Reading a nanobody interface, one variant at a time

The starting design is a 124-residue nanobody modelled against a bacterial DUF4159 domain-containing protein. It meets the target with all three of its CDR loops and part of its framework.

Target sequence: MLQGKRIISRRRFISLGLGLAAGVLFPSFKSPLSASFPQFFFTQIKYQGGEWDPNPQLLDSLMEELDLRTSIRGKKERRIITLSDPDLFFCPLLYMAGKYEFDPFTPKEKETLKRFLTYGGFLLAEDTMGVKGFGFDKSFRREINQIFPNQELTRLPPDHSVYRSFYLMETLGGRQRVNPYLEGITVDQWTPVIYSQNDLSGAWARDRFGKWINPCVPGGEPQRSSALKAGINIIVYSLASDYKKDLVHHPFIKRRLNL

Starting nanobody: EVQLVESGGGLVQPGGSLRLSCAASRFRGIILYMYWVRQAPGKGLEWVSEIETMSGDTKYPDSVKGRFTISRDNAKNTLYLQMNSLRPEDTAVYYCAADVFVVGPLGAEVILYRGQGTLVTVSS

Modelled complex:
Amino acid sequence: MLQGKRIISRRRFISLGLGLAAGVLFPSFKSPLSASFPQFFFTQIKYQGGEWDPNPQLLDSLMEELDLRTSIRGKKERRIITLSDPDLFFCPLLYMAGKYEFDPFTPKEKETLKRFLTYGGFLLAEDTMGVKGFGFDKSFRREINQIFPNQELTRLPPDHSVYRSFYLMETLGGRQRVNPYLEGITVDQWTPVIYSQNDLSGAWARDRFGKWINPCVPGGEPQRSSALKAGINIIVYSLASDYKKDLVHHPFIKRRLNL
Amino acid sequence: EVQLVESGGGLVQPGGSLRLSCAASRFRGIILYMYWVRQAPGKGLEWVSEIETMSGDTKYPDSVKGRFTISRDNAKNTLYLQMNSLRPEDTAVYYCAADVFVVGPLGAEVILYRGQGTLVTVSS
Repeated sequence: MLQGKRIISRRRFISLGLGLAAGVLFPSFKSPLSASFPQFFFTQIKYQGGEWDPNPQLLDSLMEELDLRTSIRGKKERRIITLSDPDLFFCPLLYMAGKYEFDPFTPKEKETLKRFLTYGGFLLAEDTMGVKGFGFDKSFRREINQIFPNQELTRLPPDHSVYRSFYLMETLGGRQRVNPYLEGITVDQWTPVIYSQNDLSGAWARDRFGKWINPCVPGGEPQRSSALKAGINIIVYSLASDYKKDLVHHPFIKRRLNL
Repeated sequence: EVQLVESGGGLVQPGGSLRLSCAASRFRGIILYMYWVRQAPGKGLEWVSEIETMSGDTKYPDSVKGRFTISRDNAKNTLYLQMNSLRPEDTAVYYCAADVFVVGPLGAEVILYRGQGTLVTVSS
């Protein structure tokens, strides 16, 4: 439990910030004293070339865990968009995955994705094949390097906030364990891009009878549990940027310290 | 289990320098902002510096601007305060504080945590 005896007050941020759908929800509800939690939509990018939907049944277990364990309400329906869809700027998290090489993004798609990520958006990307330098990994590293030429996609340090945003994570894997860590692109001190070659969504996928579609190798069901925890931690991490966009902190710190 | 732990306090002569450290470990949640605040003997808490973790942007009140520098080592999750040109009025207990984004039972929250403090004495 993170508890200093010196905690003065606890605050709830009800209003979500600029560029997110939460503002639309609040005016629509017009609640005088409380706000409904914004419904989380798992938004997946449909891109050209290769196979953009490697694990179409990824969603139910992840959204069940989100609803059961957190106060975040997850919609059990994926939102599928392209990088030309203007609605992408209302999404806190975009998901992109595949096995194979894919077509280069157009210049407009690269600019759009760069703008989304620069202004508080978040990308989770997955190589579900997990072969370094081949297929999706090759194409993704090419494209993301063009968008962020001054930052490299590198291993996230063990103390990275994503490993503790909701669960305290000690192990990591997915359907497979190519790396026991996540990679990301960090700009300043924030990581708008997280990349996995472990096929997390392959670990989440259940068939229509509720059975797991894939075994998790080598770690079995404990490894699946780590993949679900990683998914929850990543979602929570992606939502934190919304709260930073709207905060005016200097006068706020005085009030929160009872100064 | 320790949450925010300050160190580096001590006795220093006017005009001297001192570097405070704050180790943050085993947090659940996401640190959005970190701060140094101080409390001089018989006085209330005073804000002395702020760093925004996403941008690295820093802010200072006029009383310490140009003399104090806040910084953060993301890899070690450690906050620093470099204090130069120290004056007797800088004598205080210095506290590290952090705003932490958490998902609580009633929704998303930002919780402010404060450490135990480290004493800085600037004496002529």

Residues are numbered sequentially along each chain, not by an antibody scheme. The binder's CDR1 runs beside target R164 to L168, CDR2 meets target Q189 and W190, and CDR3 reaches across target V236, A240 and Y243. Every structure and outcome here is a computational prediction, not a laboratory measurement.

Each round mutates the parent sequence, meaning the best design so far, and is compared with it. Mutations always refer to the binder.

Round 1. Does G29E+Y33W cost us anything in predicted binding?

Result: Yes, a great deal, and the parent stays. Binder G29 makes a backbone hydrogen bond with target R164, while binder Y33 rests against target L247 and H249. The variant cannot be placed reliably. Either larger side chain might crowd the interface, but the pair does not tell us which.

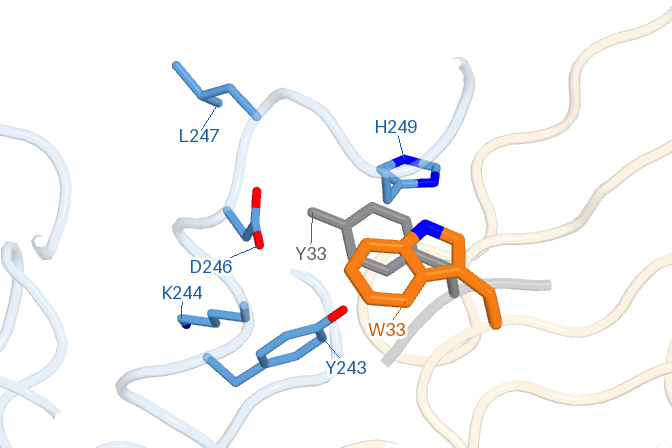
Y33W beside target Y243, K244, L247 and H249, with the old side chain gray, the new one orange and target residues blue. Only one of the repeated predictions is pictured each time, with dashes for its possible hydrogen bonds; only those that persist from model to model count as bonds in the text.

Round 2. What happens to modelled affinity when L32D is introduced?

Result: It falls, so the mutation is dropped. Binder L32 only grazes target A240 and L247, and the variant has no dependable pose. Putting a charge beside these nonpolar residues may be costly even where contact is light.

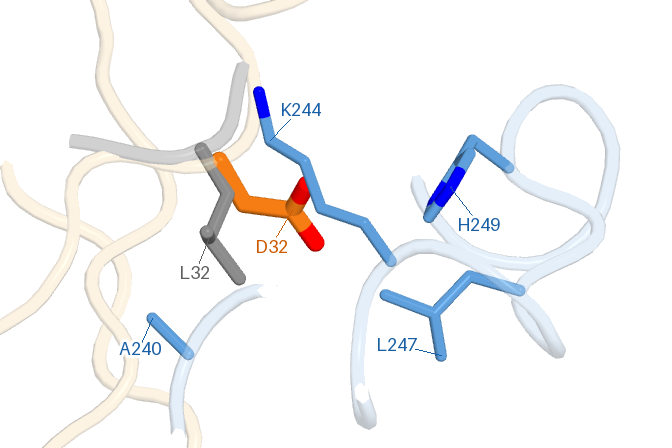
L32D laid onto the parent's pose, near target A240, K244, L247 and H249.

Round 3. Would A108W+L112V be expected to bind better or worse than the parent sequence?

Result: Worse, and neither mutation is kept. Binder A108 pairs its backbone with target F13 and touches target Y243. Binder L112 lies against target I253, R256 and L257. The variant's placement is uncertain, so excess bulk at 108 and reduced reach at 112 are both only possibilities.

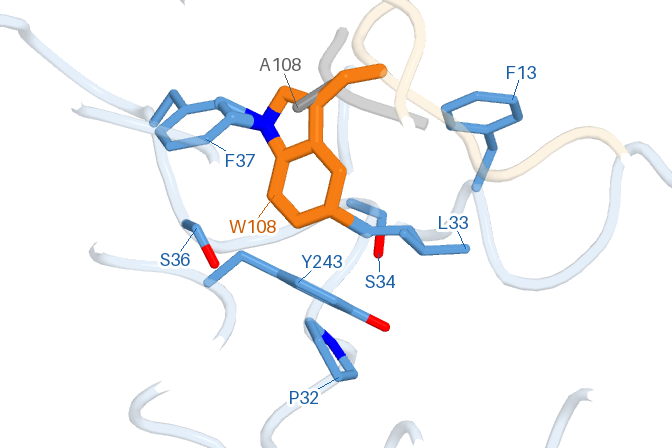
A108W among target F13, L33, F37 and Y243.

Round 4. Does S55A enhance predicted binding?

Result: No, it is essentially unaltered, and the parent stays. Serine and alanine alike just brush target D188, suggesting that the hydroxyl contributes little. A few contacts elsewhere disappear without evident cost.

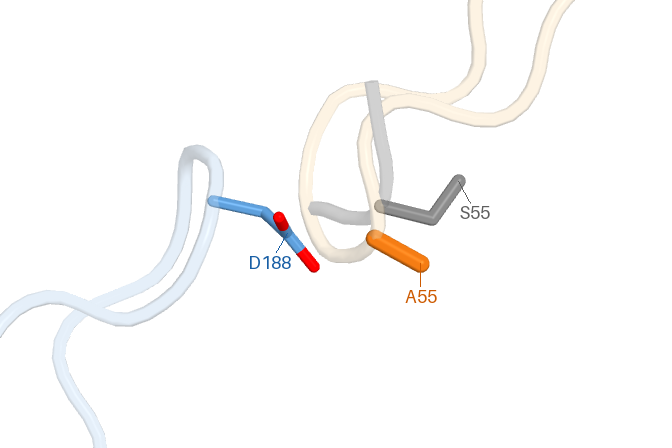
S55A beside target D188.

Round 5. Does F101K+L112W cost us any computed binding?

Result: Yes, the loss is large, and we discard the pair. Binder F101 sits on a hydrophobic patch formed by target V236, A240 and Y243, and binder L112 on target I253, R256 and L257. No reliable pose emerges. Lysine may bury a charge, tryptophan may not fit, or both.

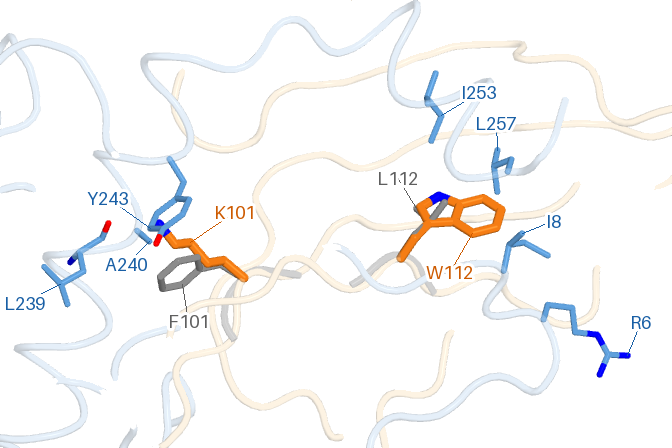
F101K+L112W laid onto the parent's pose, with target A240, Y243, I253 and L257.

Round 6. What happens to predicted affinity with G56Y?

Result: It holds steady, so the parent is unchanged. Binder G56 scarcely reaches target Q189, whereas tyrosine leans on it and hydrogen-bonds to it. Binder N74 also gains a bond to that glutamine, but binder F27 loses its backbone bond to target R164. New contacts need not add up to a better design.

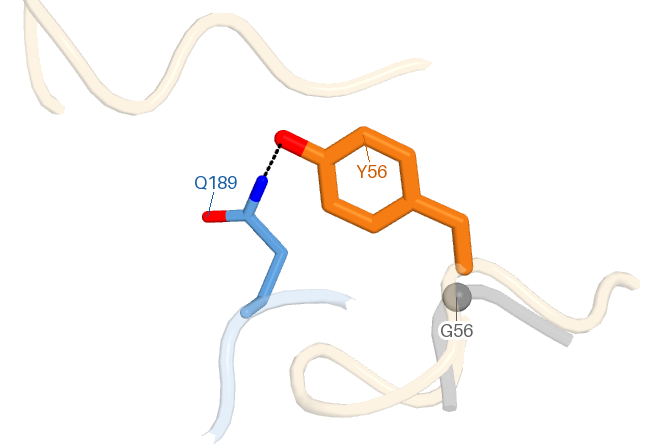
G56Y beside target Q189.

Round 7. Would M54D+A108I bind better or worse than the parent in the model?

Result: Neither; it is about the same and is not carried forward. Binder D54 gains a salt bridge to target K244 but loses methionine's contact with target S241 and the backbone bond to target Q189. Binder I108 touches target P38 instead of F13 and Y243. Gains and losses may cancel.

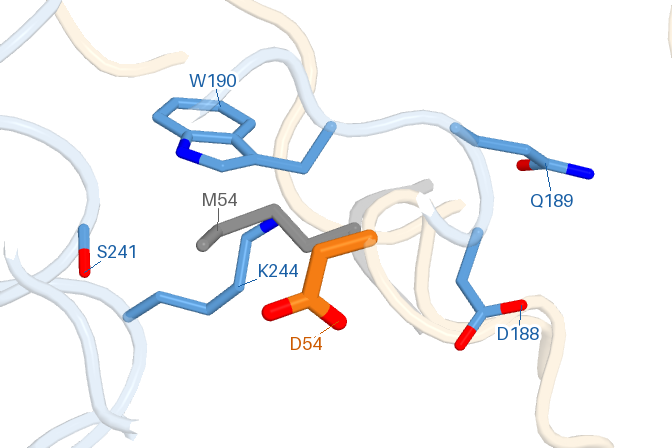
M54D with target Q189, W190, S241 and K244.

Round 8. Does V103L enhance computed binding?

Result: No, it reduces it, and valine stays. Binder V103 nestles among target T70, I72, F166 and V236. Leucine keeps the others but loses F166. Both side chains are hydrophobic, so this pocket probably prefers valine's shorter shape.

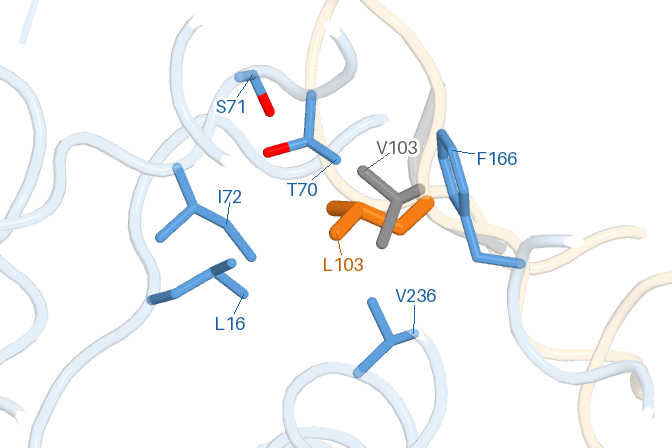
V103L among target T70, I72, F166 and V236.

Round 9. Does G29Y cost us anything in modelled binding?

Result: Yes, a great deal, so glycine stays. The parent's backbone bond from binder G29 to target R164 gives way to a complex with no trustworthy arrangement. This position probably needs glycine's small size or backbone freedom, which would also fit round 1.

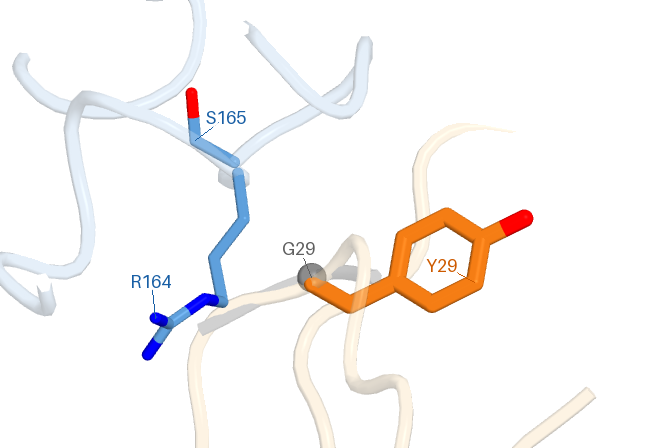
G29Y beside target R164 and S165.

Round 10. What happens to expected affinity when L32Q+D99L is introduced?

Result: It falls sharply, and the parent stands. Leucine cannot make the salt bridge that joins binder D99 to target R256, and glutamine adds polarity where binder L32 skims target A240 and L247. Either could matter, and the variant's pose is too uncertain to say more.

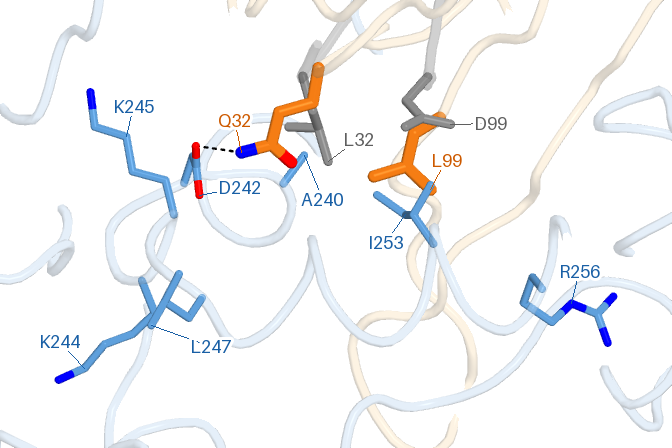
L32Q+D99L with target A240, K244, L247 and R256.

Round 11. Would F27Y be predicted to bind better or worse than the parent?

Result: Better, and it becomes the parent sequence. Both rings lie against target R164, though the backbone hydrogen bond to it is lost. Meanwhile, binder V103 and A108 gain contact with target F37. The local contacts do not explain the gain, so the benefit may be indirect.

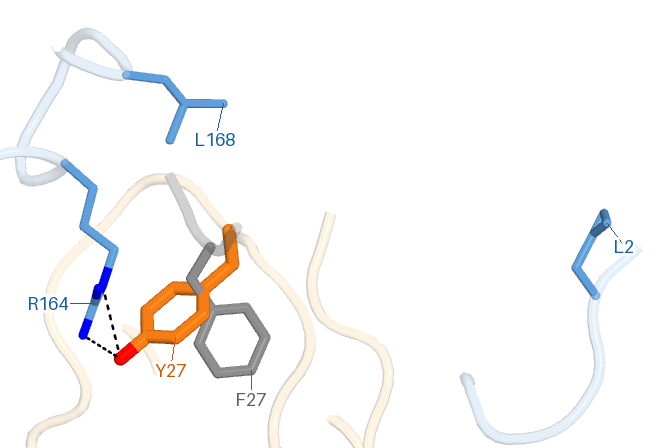
F27Y with target L2, R164 and L168.

Round 12. Does V110L enhance predicted binding?

Result: Yes, and it joins F27Y in the parent. Binder V110 pairs its backbone with target R11 and touches target L247. Leucine instead meets target L33, through both a backbone bond and packing. The pose shifts, with binder A108 bonding to the backbone of target A35 and binder R72 to target Q189. The gain may reflect this broader reseating as much as the larger side chain.

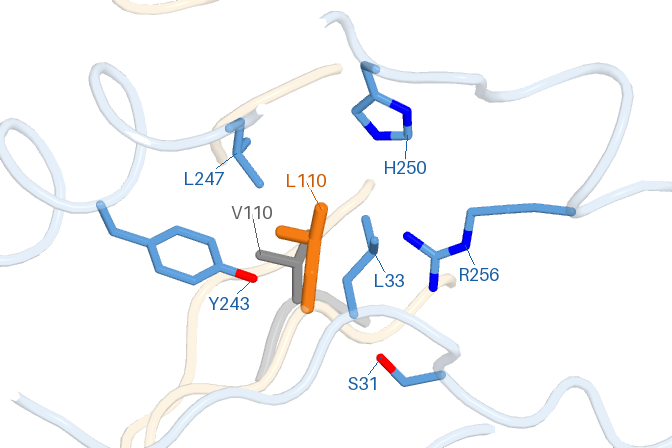
V110L with target L33, Y243, L247 and R256.

Round 13. Does I30M+L32R cost us any computed binding?

Result: Yes, it drops steeply, and neither mutation is kept. Binder I30 fits among target S161, S165, W190, Y237 and A240, while binder L32 now rests on target Y243. The variant finds no convincing pose. Methionine may fit that pocket poorly, or arginine may be unwelcome near target K244.

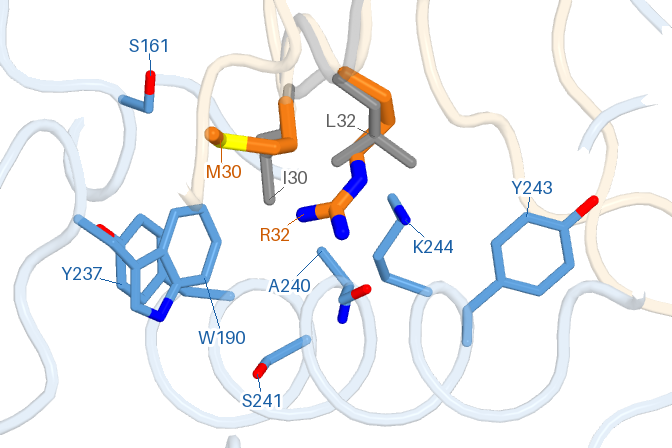
I30M+L32R laid onto the parent's pose, with target W190, Y237, Y243 and K244.

Round 14. What happens to modelled affinity with R28D+Y33Q?

Result: It falls a long way, so the parent stays. Binder R28 lies against target L168, whereas aspartate only skims target R164 and F166. Binder Y33 lightly touches target K244 and L247, while glutamine hydrogen-bonds to target H249. The pose shifts too. Lost nonpolar surface may outweigh the new bond, but neither mutation can be singled out.

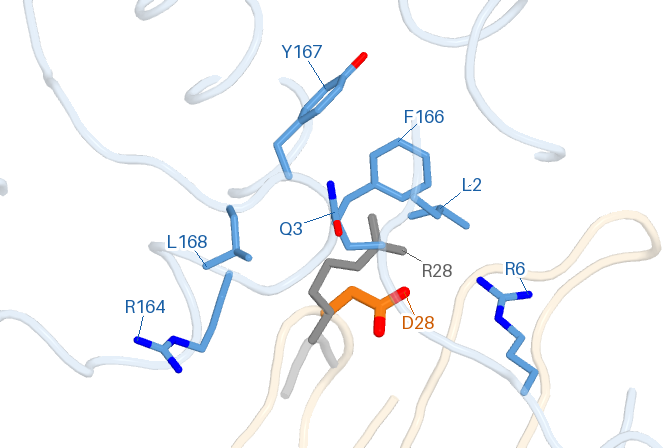
R28D near target R164, F166, Y167 and L168.

Round 15. Would R28I+E52D be expected to bind better or worse than the parent?

Result: Better, and both mutations are kept. Binder I28 retains contact with target L168 and adds target F166, plausibly suiting these hydrophobic neighbours. Binder D52 keeps glutamate's salt bridge to target K244 with less packing. Binder L32 also gains contact with target K244, and binder W47 with target K254. The credit belongs to the pair.

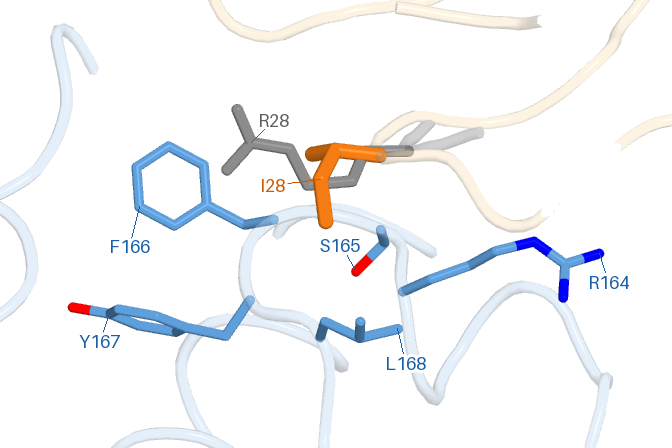
R28I beside target R164, F166 and L168.

The best design overall carries F27Y+R28I+E52D+V110L. It is predicted to bind far better than the start, with a confidently modelled interface.

Final nanobody: EVQLVESGGGLVQPGGSLRLSCAASRYIGIILYMYWVRQAPGKGLEWVSEIDTMSGDTKYPDSVKGRFTISRDNAKNTLYLQMNSLRPEDTAVYYCAADVFVVGPLGAELILYRGQGTLVTVSS

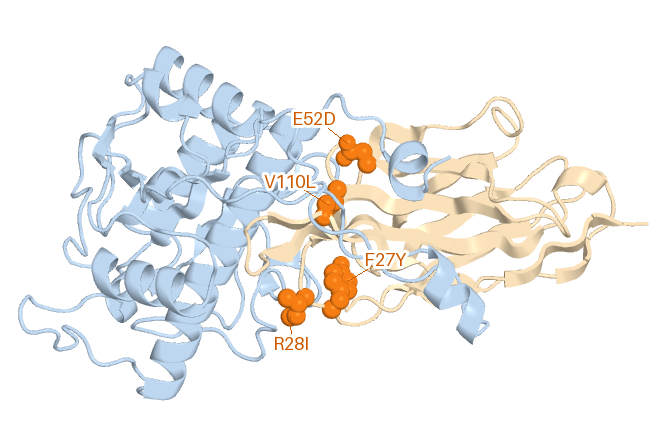
The whole final complex, with the target pale blue, the binder pale orange and side chains that differ from the start as orange spheres.

So what does this target want? In the binder's CDR1, the predictions favor tyrosine at 27, glycine at 29 against the backbone of target R164, and hydrophobic side chains at 28, 30 and 32. In CDR3, they favor a compact valine at 103 and leucine at 110 against target L33. The best model also keeps binder F101 on target A240 and Y243, and binder L112 on target R256 and L257. Acidic binder residues at 52 and 99 complement target K244 and R256. The evidence for positions 28, 30, 52, 99, 101 and 112 comes only from paired mutations, so it is less certain.

The predictions disfavor bulk at binder position 29, charge at 32, leucine at 103 and, more tentatively, charge at 101 or replacing Y33, D99 or L112. The changes tried at binder positions 54 to 56 make little predicted difference.